# Designing a nanobody against glycine cleavage system H protein

Our target is glycine cleavage system H protein: MHFPEDIKYHPEHTWIKVAGDTGTIGITDYAQEELGEILYVDLPQVGDKVEKDGIFGAIESGKVSSDLYSPVSGEVIAVNEELEESPELVNESPYDKGWLIKVRLSDTSELEDLLERREYLEKINI

Our starting nanobody, numbered sequentially along its chain: QVQLVESGGGVVQPGRSLRLSCAASGFTFRILSMGWYRQAPGKQRELVARIDSRDGTINYADSVKGRFTISRDNSKNTMYLQMNSLKPEDTAVYYCAAGVRTREKRWERHWGQGTQVTVSS

This is the structural model for those sequences.
């Protein structure tokens, strides 16, 4: 499994990669492995609001249904439309092609509450 | 408030059929998707079938393909699950769920209370 150093992690297994006042959000390599083959994702629309620790969507596999928790508060500025036809990108490329949404952060101080790689690996016992 | 009310559960013998209904109500939301989920004792809640409200795309769990059919009536606020060729492994509480966009432009998932389906010989 792969866990990048240049992103921040949420305890519910989402990640965020920040660039200025925006961030890209997806699920971790650990989460996609636990879910198995992804059948589809339910995501918000551009212009929708997300809240830190709030549910912003759902991800469904052949084994389990999971809620998607936002690492930050903000407004959705992009949704990965490739996942409608190719949800397996979440399994194959969780940190690159398998991103879920991009947001404009409303409160960058919320990033301080997120886990660094080491803290996340400890939480999942790796 | 979104309200989802399931009905149609019961006890049946293997090989028989049941039809579940889910009535949705509430006036300050837009339904984006609806689906049936199930949870057996000691197991995680799993998808059974889902229908996209925008384009009608349907997804089924592999374990129910060919046996279960999800549909909506023309009112678009009632969803059905036709369950044919029921097996003991289908025994679970079945939940209706809807993904909605609130008037505050947030995504939410709302769950019904569940209806028990028991398949036993």
């Amino acid at each position: 499994m792969h866990f990048p150093e240049d992103i921040k992690y949420h305890p519910e297994h989402t990640w965020i990669k920040v660039a200025g006042d925006t961030g890209t959000i997806g699920i971790t390599d650990y989460a996609q492995e636990e879910l198995g083959e992804i059948l589809y994702v339910d995501l918000p629309q551009v212009g929708d609001k997300v809240e830190k620790d709030g549910i912003f969507g759902a991800i469904e596999s052949g084994k389990v249904s999971s809620d998607l928790y936002s690492p930050v508060s903000g407004e959705v500025i992009a949704v990965n439309e490739e996942l409608e036809e190719s949800p397996e990108l979440v399994n194959e490329s969780p940190y690159d092609k398998g991103w879920l949404i991009k947001v404009r952060l409303s409160d960058t101080s919320e990033l301080e509450d997120l886990l660094e790689r080491r803290e996340y690996l400890e939480k999942i016992n790796i | 408030q979104v309200q989802l009310v399931e009905s149609g559960g019961g006890v049946v013998q293997p090989g028989r059929s049941l039809r579940l209904s889910c009535a949705a109500s509430g006036f300050t939301f837009r339904i984006l998707s609806m689906g049936w989920y199930r949870q057996a004792p000691g197991k995680q809640r799993e998808l059974v079938a889902r229908i996209d409200s925008r384009d009608g795309t349907i997804n089924y769990a592999d374990s129910v393909k060919g046996r279960f059919t999800i549909s909506r009536d023309n009112s678009k606020n009632t969803m059905y699950l036709q369950m044919n060729s029921l097996k003991p492994e289908d025994t679970a509480v079945y939940y209706c769920a809807a993904g909605v966009r609130t008037r505050e432009k947030r995504w939410e998932r709302h769950w019904g209370q569940g209806t028990q389906v028991t398949v036993s010989s």

Every structure and outcome here is a computational prediction, and none comes from an assay.

## 1. R106N

We begin in the nanobody's CDR3 with R106N, which is expected to hurt. The arginine rests against target K49 and forms a salt bridge with target E51. With the shorter, neutral asparagine, the model cannot place the binder reliably, so the lost charge pair is only a possible cause. We keep the starting design.

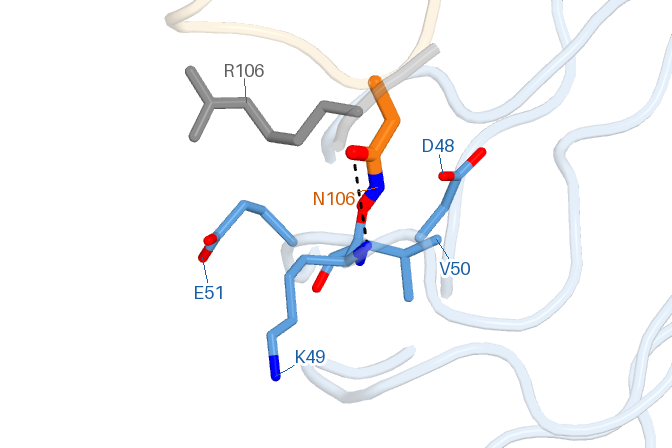
R106N, with the old side chain in gray, the new one in orange, and target D48, K49, V50 and E51 in blue. The close-ups each come from a single predicted structure, whose polar contacts are dashed; the text follows the consensus of the predictions, so the two can differ.

## 2. N59E, R101I, R109S

This candidate combines N59E in CDR2 with R101I and R109S in CDR3, and it ranks lower. Originally, N59 touches target Y40, R101 pairs with target D48, and R109 with target E60 and D67. Removing positive charges from that acidic surface is plausibly costly, but the new pose is uncertain and we cannot separate the mutations.

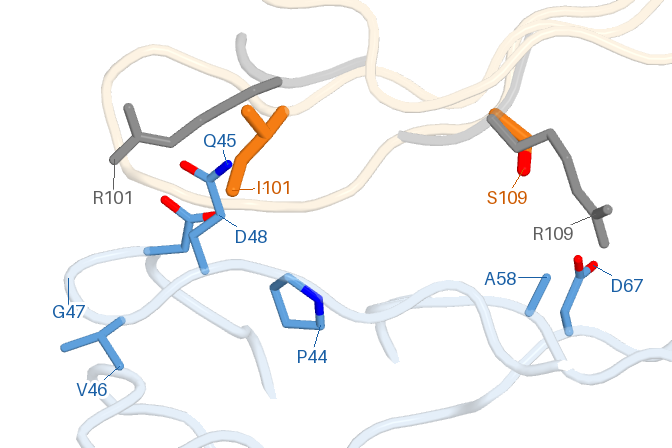
R101I and R109S laid onto the earlier pose, near target Q45, D48, A58 and D67.

## 3. R30E

R30E reverses a charge in CDR1, and the result is expected to be a much stronger binder. The arginine's hydrogen bond to target Q45 gives way to a glancing contact, while binder K105 now leans on target D48. These small changes hardly explain so large a gain. This becomes the best design so far.

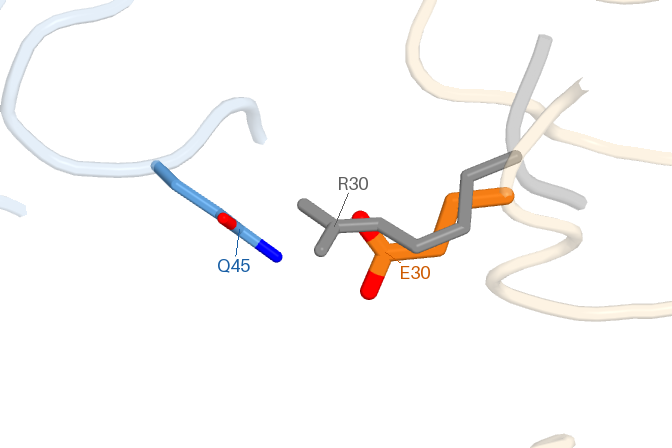
R30E beside target Q45.

## 4. L32I

Staying in CDR1, L32I ranks about level with the best design so far. Leucine and isoleucine are hydrophobic and equal in size, and each just grazes target Q45. We keep leucine.

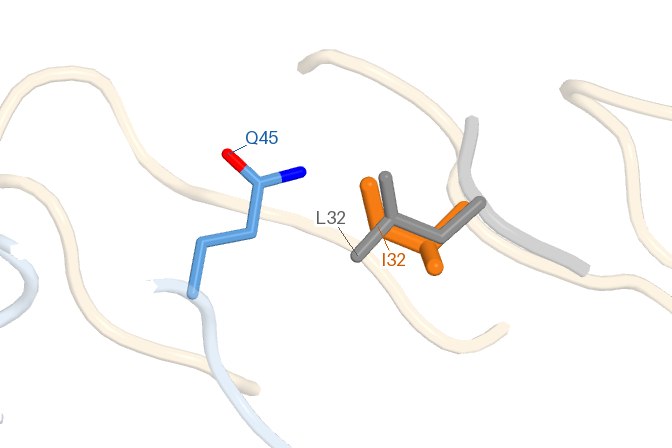
L32I beside target Q45.

## 5. K105G

With K105G in CDR3, the nanobody is far less likely to bind, by the model. The lysine lies against target D48, and its backbone hydrogen-bonds to the backbone of target K49. Glycine could still make that bond, but it removes the side chain and may loosen the loop in this design. No dependable pose emerges, and we set the candidate aside.

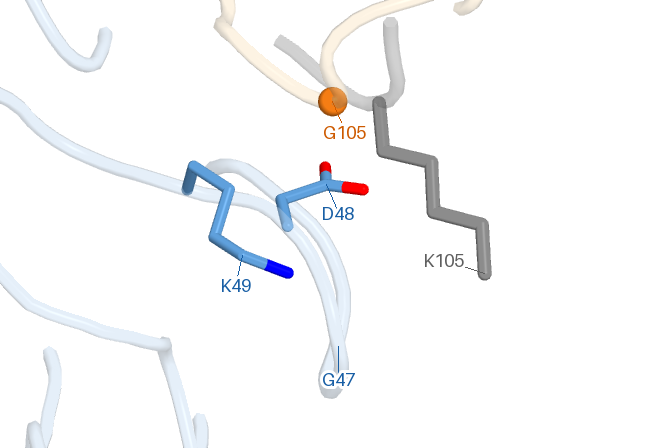
K105G near target G47, D48 and K49.

## 6. R106H

Next door, R106H ranks far worse. The arginine sits against target E51 in a salt bridge. Histidine is shorter and mostly uncharged, so it may be a poor partner for that glutamate, though the model offers no trustworthy structure to check. R106 stays.

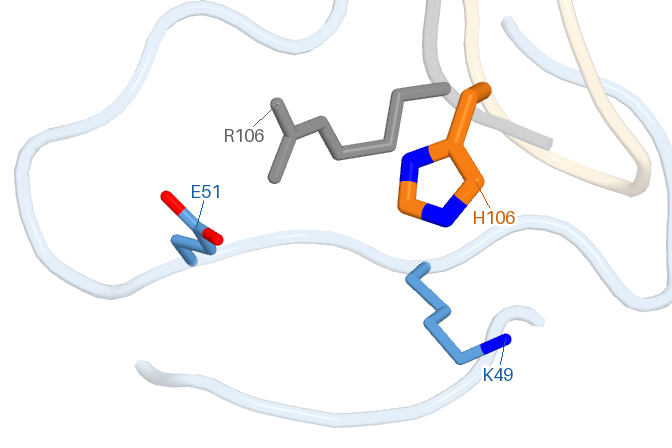
R106H laid onto the earlier pose, with target K49 and E51.

## 7. T28I, F29Y, E30R

Now we make T28I, F29Y and E30R together in CDR1, and they are expected to hurt badly. Binder T28 and F29 have no lasting target contact, E30 only brushes target Q45, and the new pose is unresolved. The drop fits the earlier preference for E30, but its altered neighbors could also disturb the loop. We carry none forward.

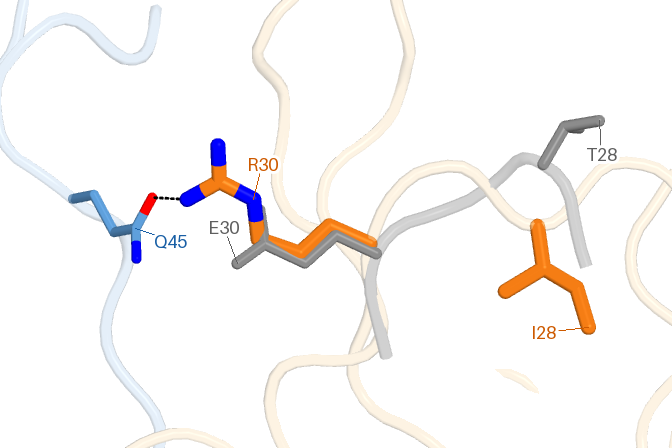
E30R and T28I, with target Q45.

## 8. D55R

D55R, in CDR2, is expected to help. The aspartate has no steady partner, whereas arginine reaches out to form a salt bridge with target E81 and lie against target E84. A long, positive side chain seems to suit this acidic patch. Binder T57 also gains a hydrogen bond to target E84, and binder W107 meets target P44, although binder D52 now sits near the like charge of target E84. We adopt the mutation.

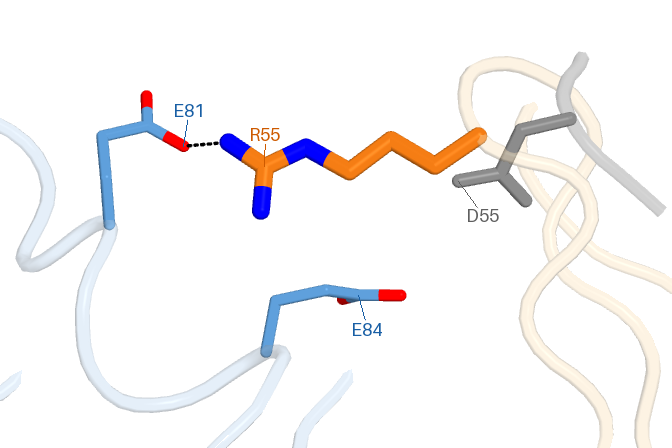
D55R with target E81 and E84.

## 9. R50S, N59G, R101H

Combining R50S and N59G in CDR2 with R101H in CDR3 gives a candidate that ranks far lower. Beforehand, R50 and N59 both rest on target Y40, while R50 pairs with target D42 and R101 with target D48. The replacements offer less reach and less charge, which may be why no convincing pose is found. We discard all three.

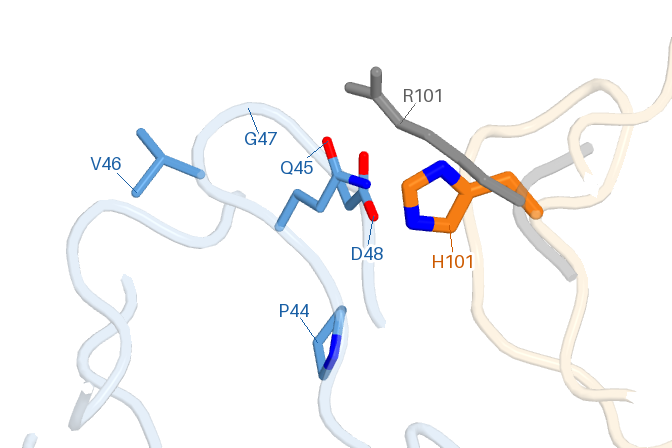
R101H laid onto the earlier pose, with target P44 through D48.

## 10. R55D, G99S, K105G

Here R55D in CDR2 joins G99S and K105G in CDR3, and the candidate ranks higher. Position 55 lets go of target E81 and E84, S99 gains a hydrogen bond to target D42, and G105 retains the backbone bond to target K49.

Target D42 changes partners, losing binder S33 and R50 but gaining a hydrogen bond from binder W107 too. Binder R45 gains a backbone bond to target S65, binder L47 meets target E60, and binder D52 no longer crowds target E84.

Notice that this sequence differs from candidate 5 only by G99S. Serine therefore makes the difference between those two, perhaps by anchoring CDR3 at target D42. This is now the best design so far.

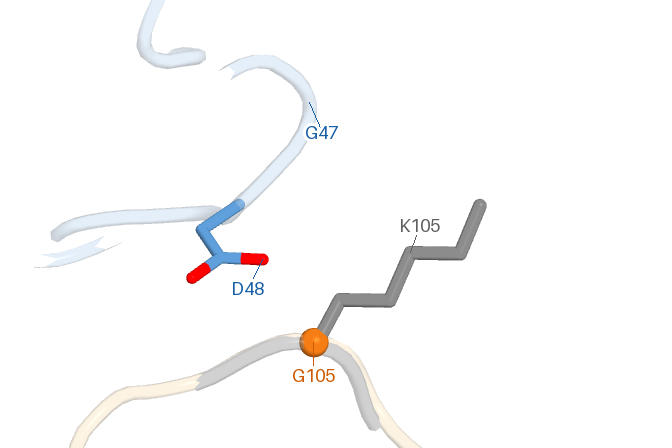
K105G near target G47 and D48.

## 11. R50F

R50F, in CDR2, is expected to give a much weaker binder. Phenylalanine still lies against target Y40 but cannot supply arginine's hydrogen bond to it. The pose shifts, breaking the backbone bond between binder R45 and target S65 and parting binder L47 from target E60. Packing alone appears insufficient here, so we keep R50.

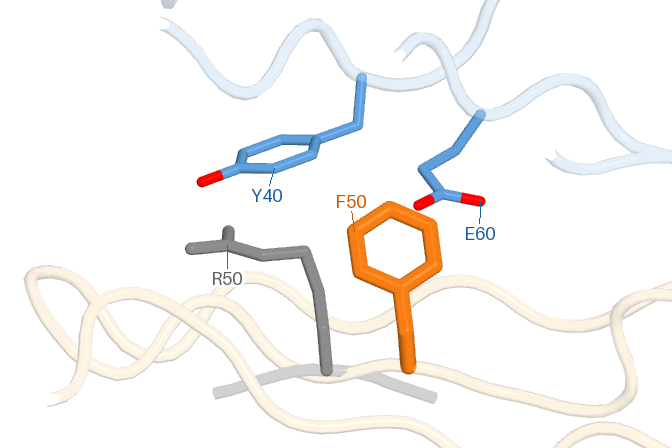
R50F with target Y40 and E60.

## 12. S33W, R50M, G105D

With one mutation in each CDR, S33W, R50M and G105D, the design ranks far worse. Position 33 trades a faint contact with target D42 for packing against target Y40, while M50 touches that tyrosine without a hydrogen bond. D105 keeps its backbone bond but brings negative charge close to target D48. Binder R109 also leaves target S65 and D67 for target D42. Any of these could contribute, and we keep none.

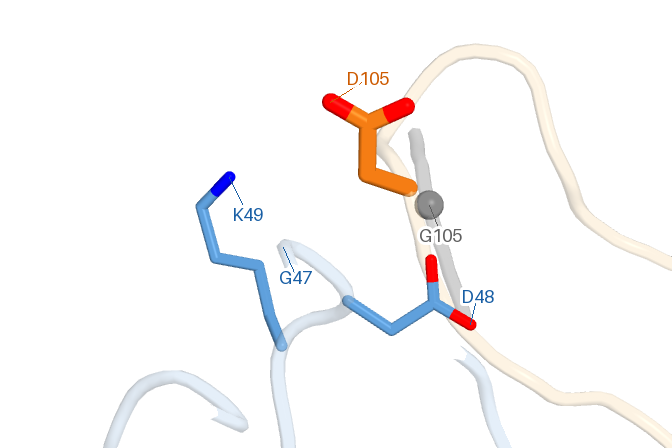
G105D near target G47, D48 and K49.

## 13. N59W, G105Y, R109M

By the model, N59W in CDR2 with G105Y and R109M in CDR3 makes binding far less likely. Before the change, N59 skims target Y40, G105 bonds to target K49, and R109 bridges target E60 and D67 while hydrogen-bonding to target S65. Methionine cannot form salt bridges, and the new aromatic rings may be hard to accommodate. Without a reliable pose, those remain inferences. We move on unchanged.

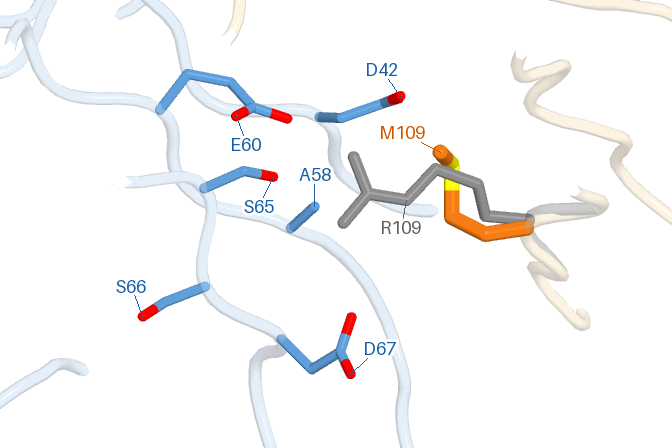
R109M laid onto the earlier pose, near target D42, E60, S65 and D67.

## 14. W107N

W107N, in CDR3, is expected to hurt greatly. The tryptophan hydrogen-bonds to target D42 and spreads across it and target P44, I55, F56, G57 and A58. A small, polar asparagine probably cannot cover this largely nonpolar patch, and the model settles on no clear pose. W107 stays.

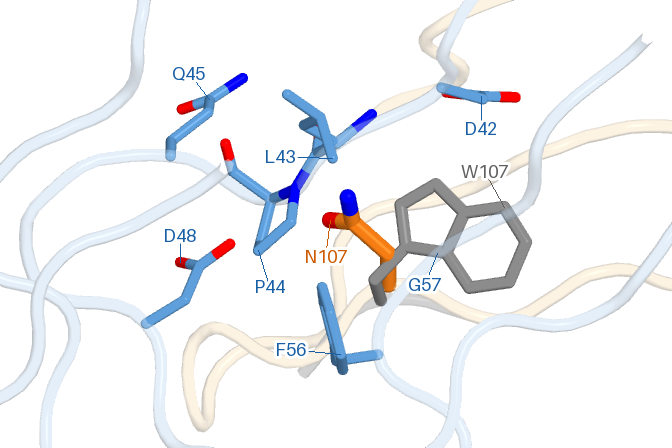
W107N laid onto the earlier pose, near target D42, P44, F56 and G57.

## 15. R50S, G105R, R106D

R50S in CDR2, with G105R and R106D in CDR3, ranks far lower. The old residues hold target Y40, the backbone of target K49, and target E51, respectively. Serine may fall short of the tyrosine, and aspartate may repel the glutamate, but the new placement is too uncertain to tell. We drop this candidate.

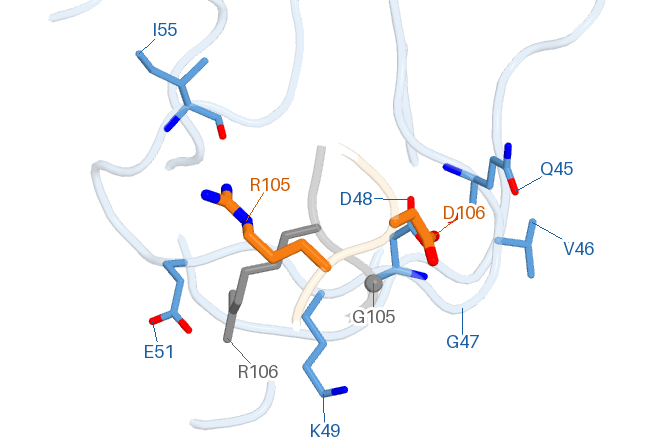
R106D and G105R laid onto the earlier pose, near target D48, K49, E51 and I55.

## 16. D52P, G105K, R106T

Together, D52P in CDR2 and G105K and R106T in CDR3 are expected to make little difference. Position 52 has no steady contact either way, and K105 preserves the backbone bond to target K49. T106 loses the salt bridge to target E51 and only grazes target K49. That bridge is evidently dispensable in this combination, perhaps because the other mutations compensate. The best design so far stands.

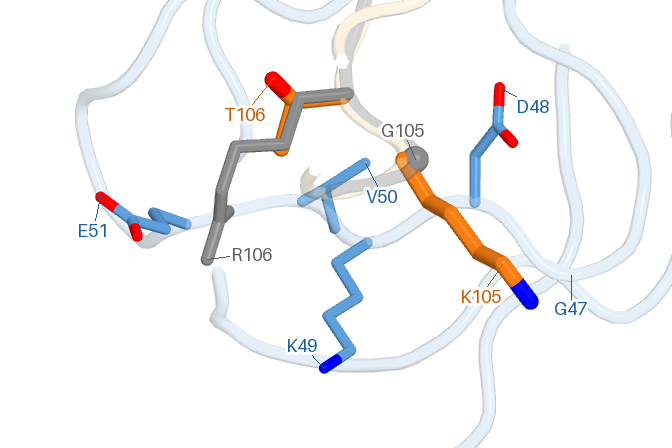
G105K and R106T with target G47 through E51.

## 17. L32V

Back in CDR1, L32V ranks far worse. Leucine only brushes target Q45, and the smaller valine has no steady contact. That loss is too slight to explain the result. Since isoleucine was tolerated earlier, side-chain volume may help shape the loop. We keep L32.

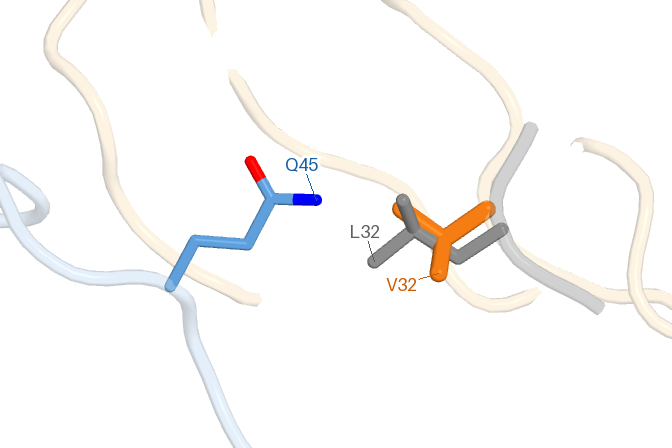
L32V with target Q45.

## 18. E104D

E104D shortens an acidic side chain in CDR3 and leaves the ranking essentially unchanged. Both residues carry the same charge and make only marginal contact with target K49. We retain E104.

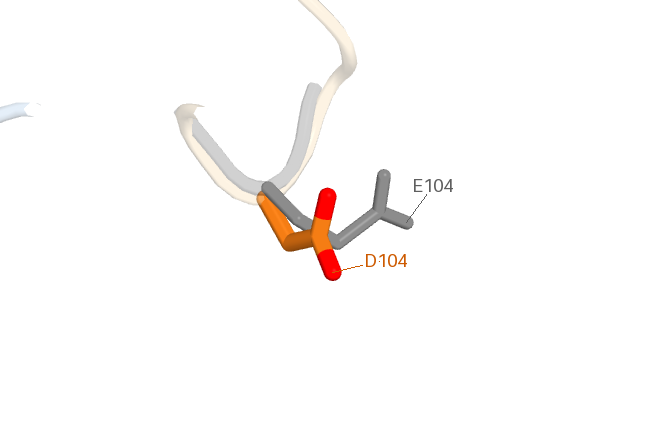
E104D, with no target residue close enough to be drawn.

## What this target wants from a binder

Our best design overall is candidate 10. It carries R30E, G99S and K105G, ranks far higher than the start, and has a confidently predicted interface.

Its sequence: QVQLVESGGGVVQPGRSLRLSCAASGFTFEILSMGWYRQAPGKQRELVARIDSRDGTINYADSVKGRFTISRDNSKNTMYLQMNSLKPEDTAVYYCAASVRTREGRWERHWGQGTQVTVSS

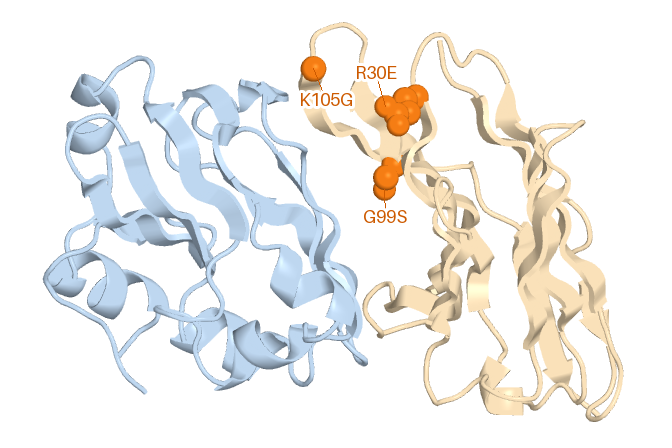
The final complex, with the target in pale blue, the binder in pale orange, and side chains that differ from the start as orange spheres.

The predictions favor a large aromatic residue, binder W107, over the target's I55 to A58 strand, with arginines meeting the surrounding acids. Binder R101 pairs with target D48, R106 with target E51, and R109 with target E60 and D67. Remember that R101 and R109 were changed only in combinations, and that one combination tolerates threonine at 106.

They also favor hydrogen-bonding side chains: binder R50 at target Y40, and the small S99 at target D42. Binder position 105 holds target K49 through its backbone, and glycine there fares well only alongside S99. The framework contributes too, with Y37, Q44, R45 and L47 meeting the target's E60, V64 and S65 patch. In CDR1, the model prefers glutamate to arginine at 30 and a leucine-sized residue at 32, for reasons the contacts leave open.

Finally, the predictions argue against shrinking binder W107 or L32, making R50 hydrophobic, or stripping away the arginines that face the target's acids. More tentatively, they disfavor adding negative charge beside target D48 and E51.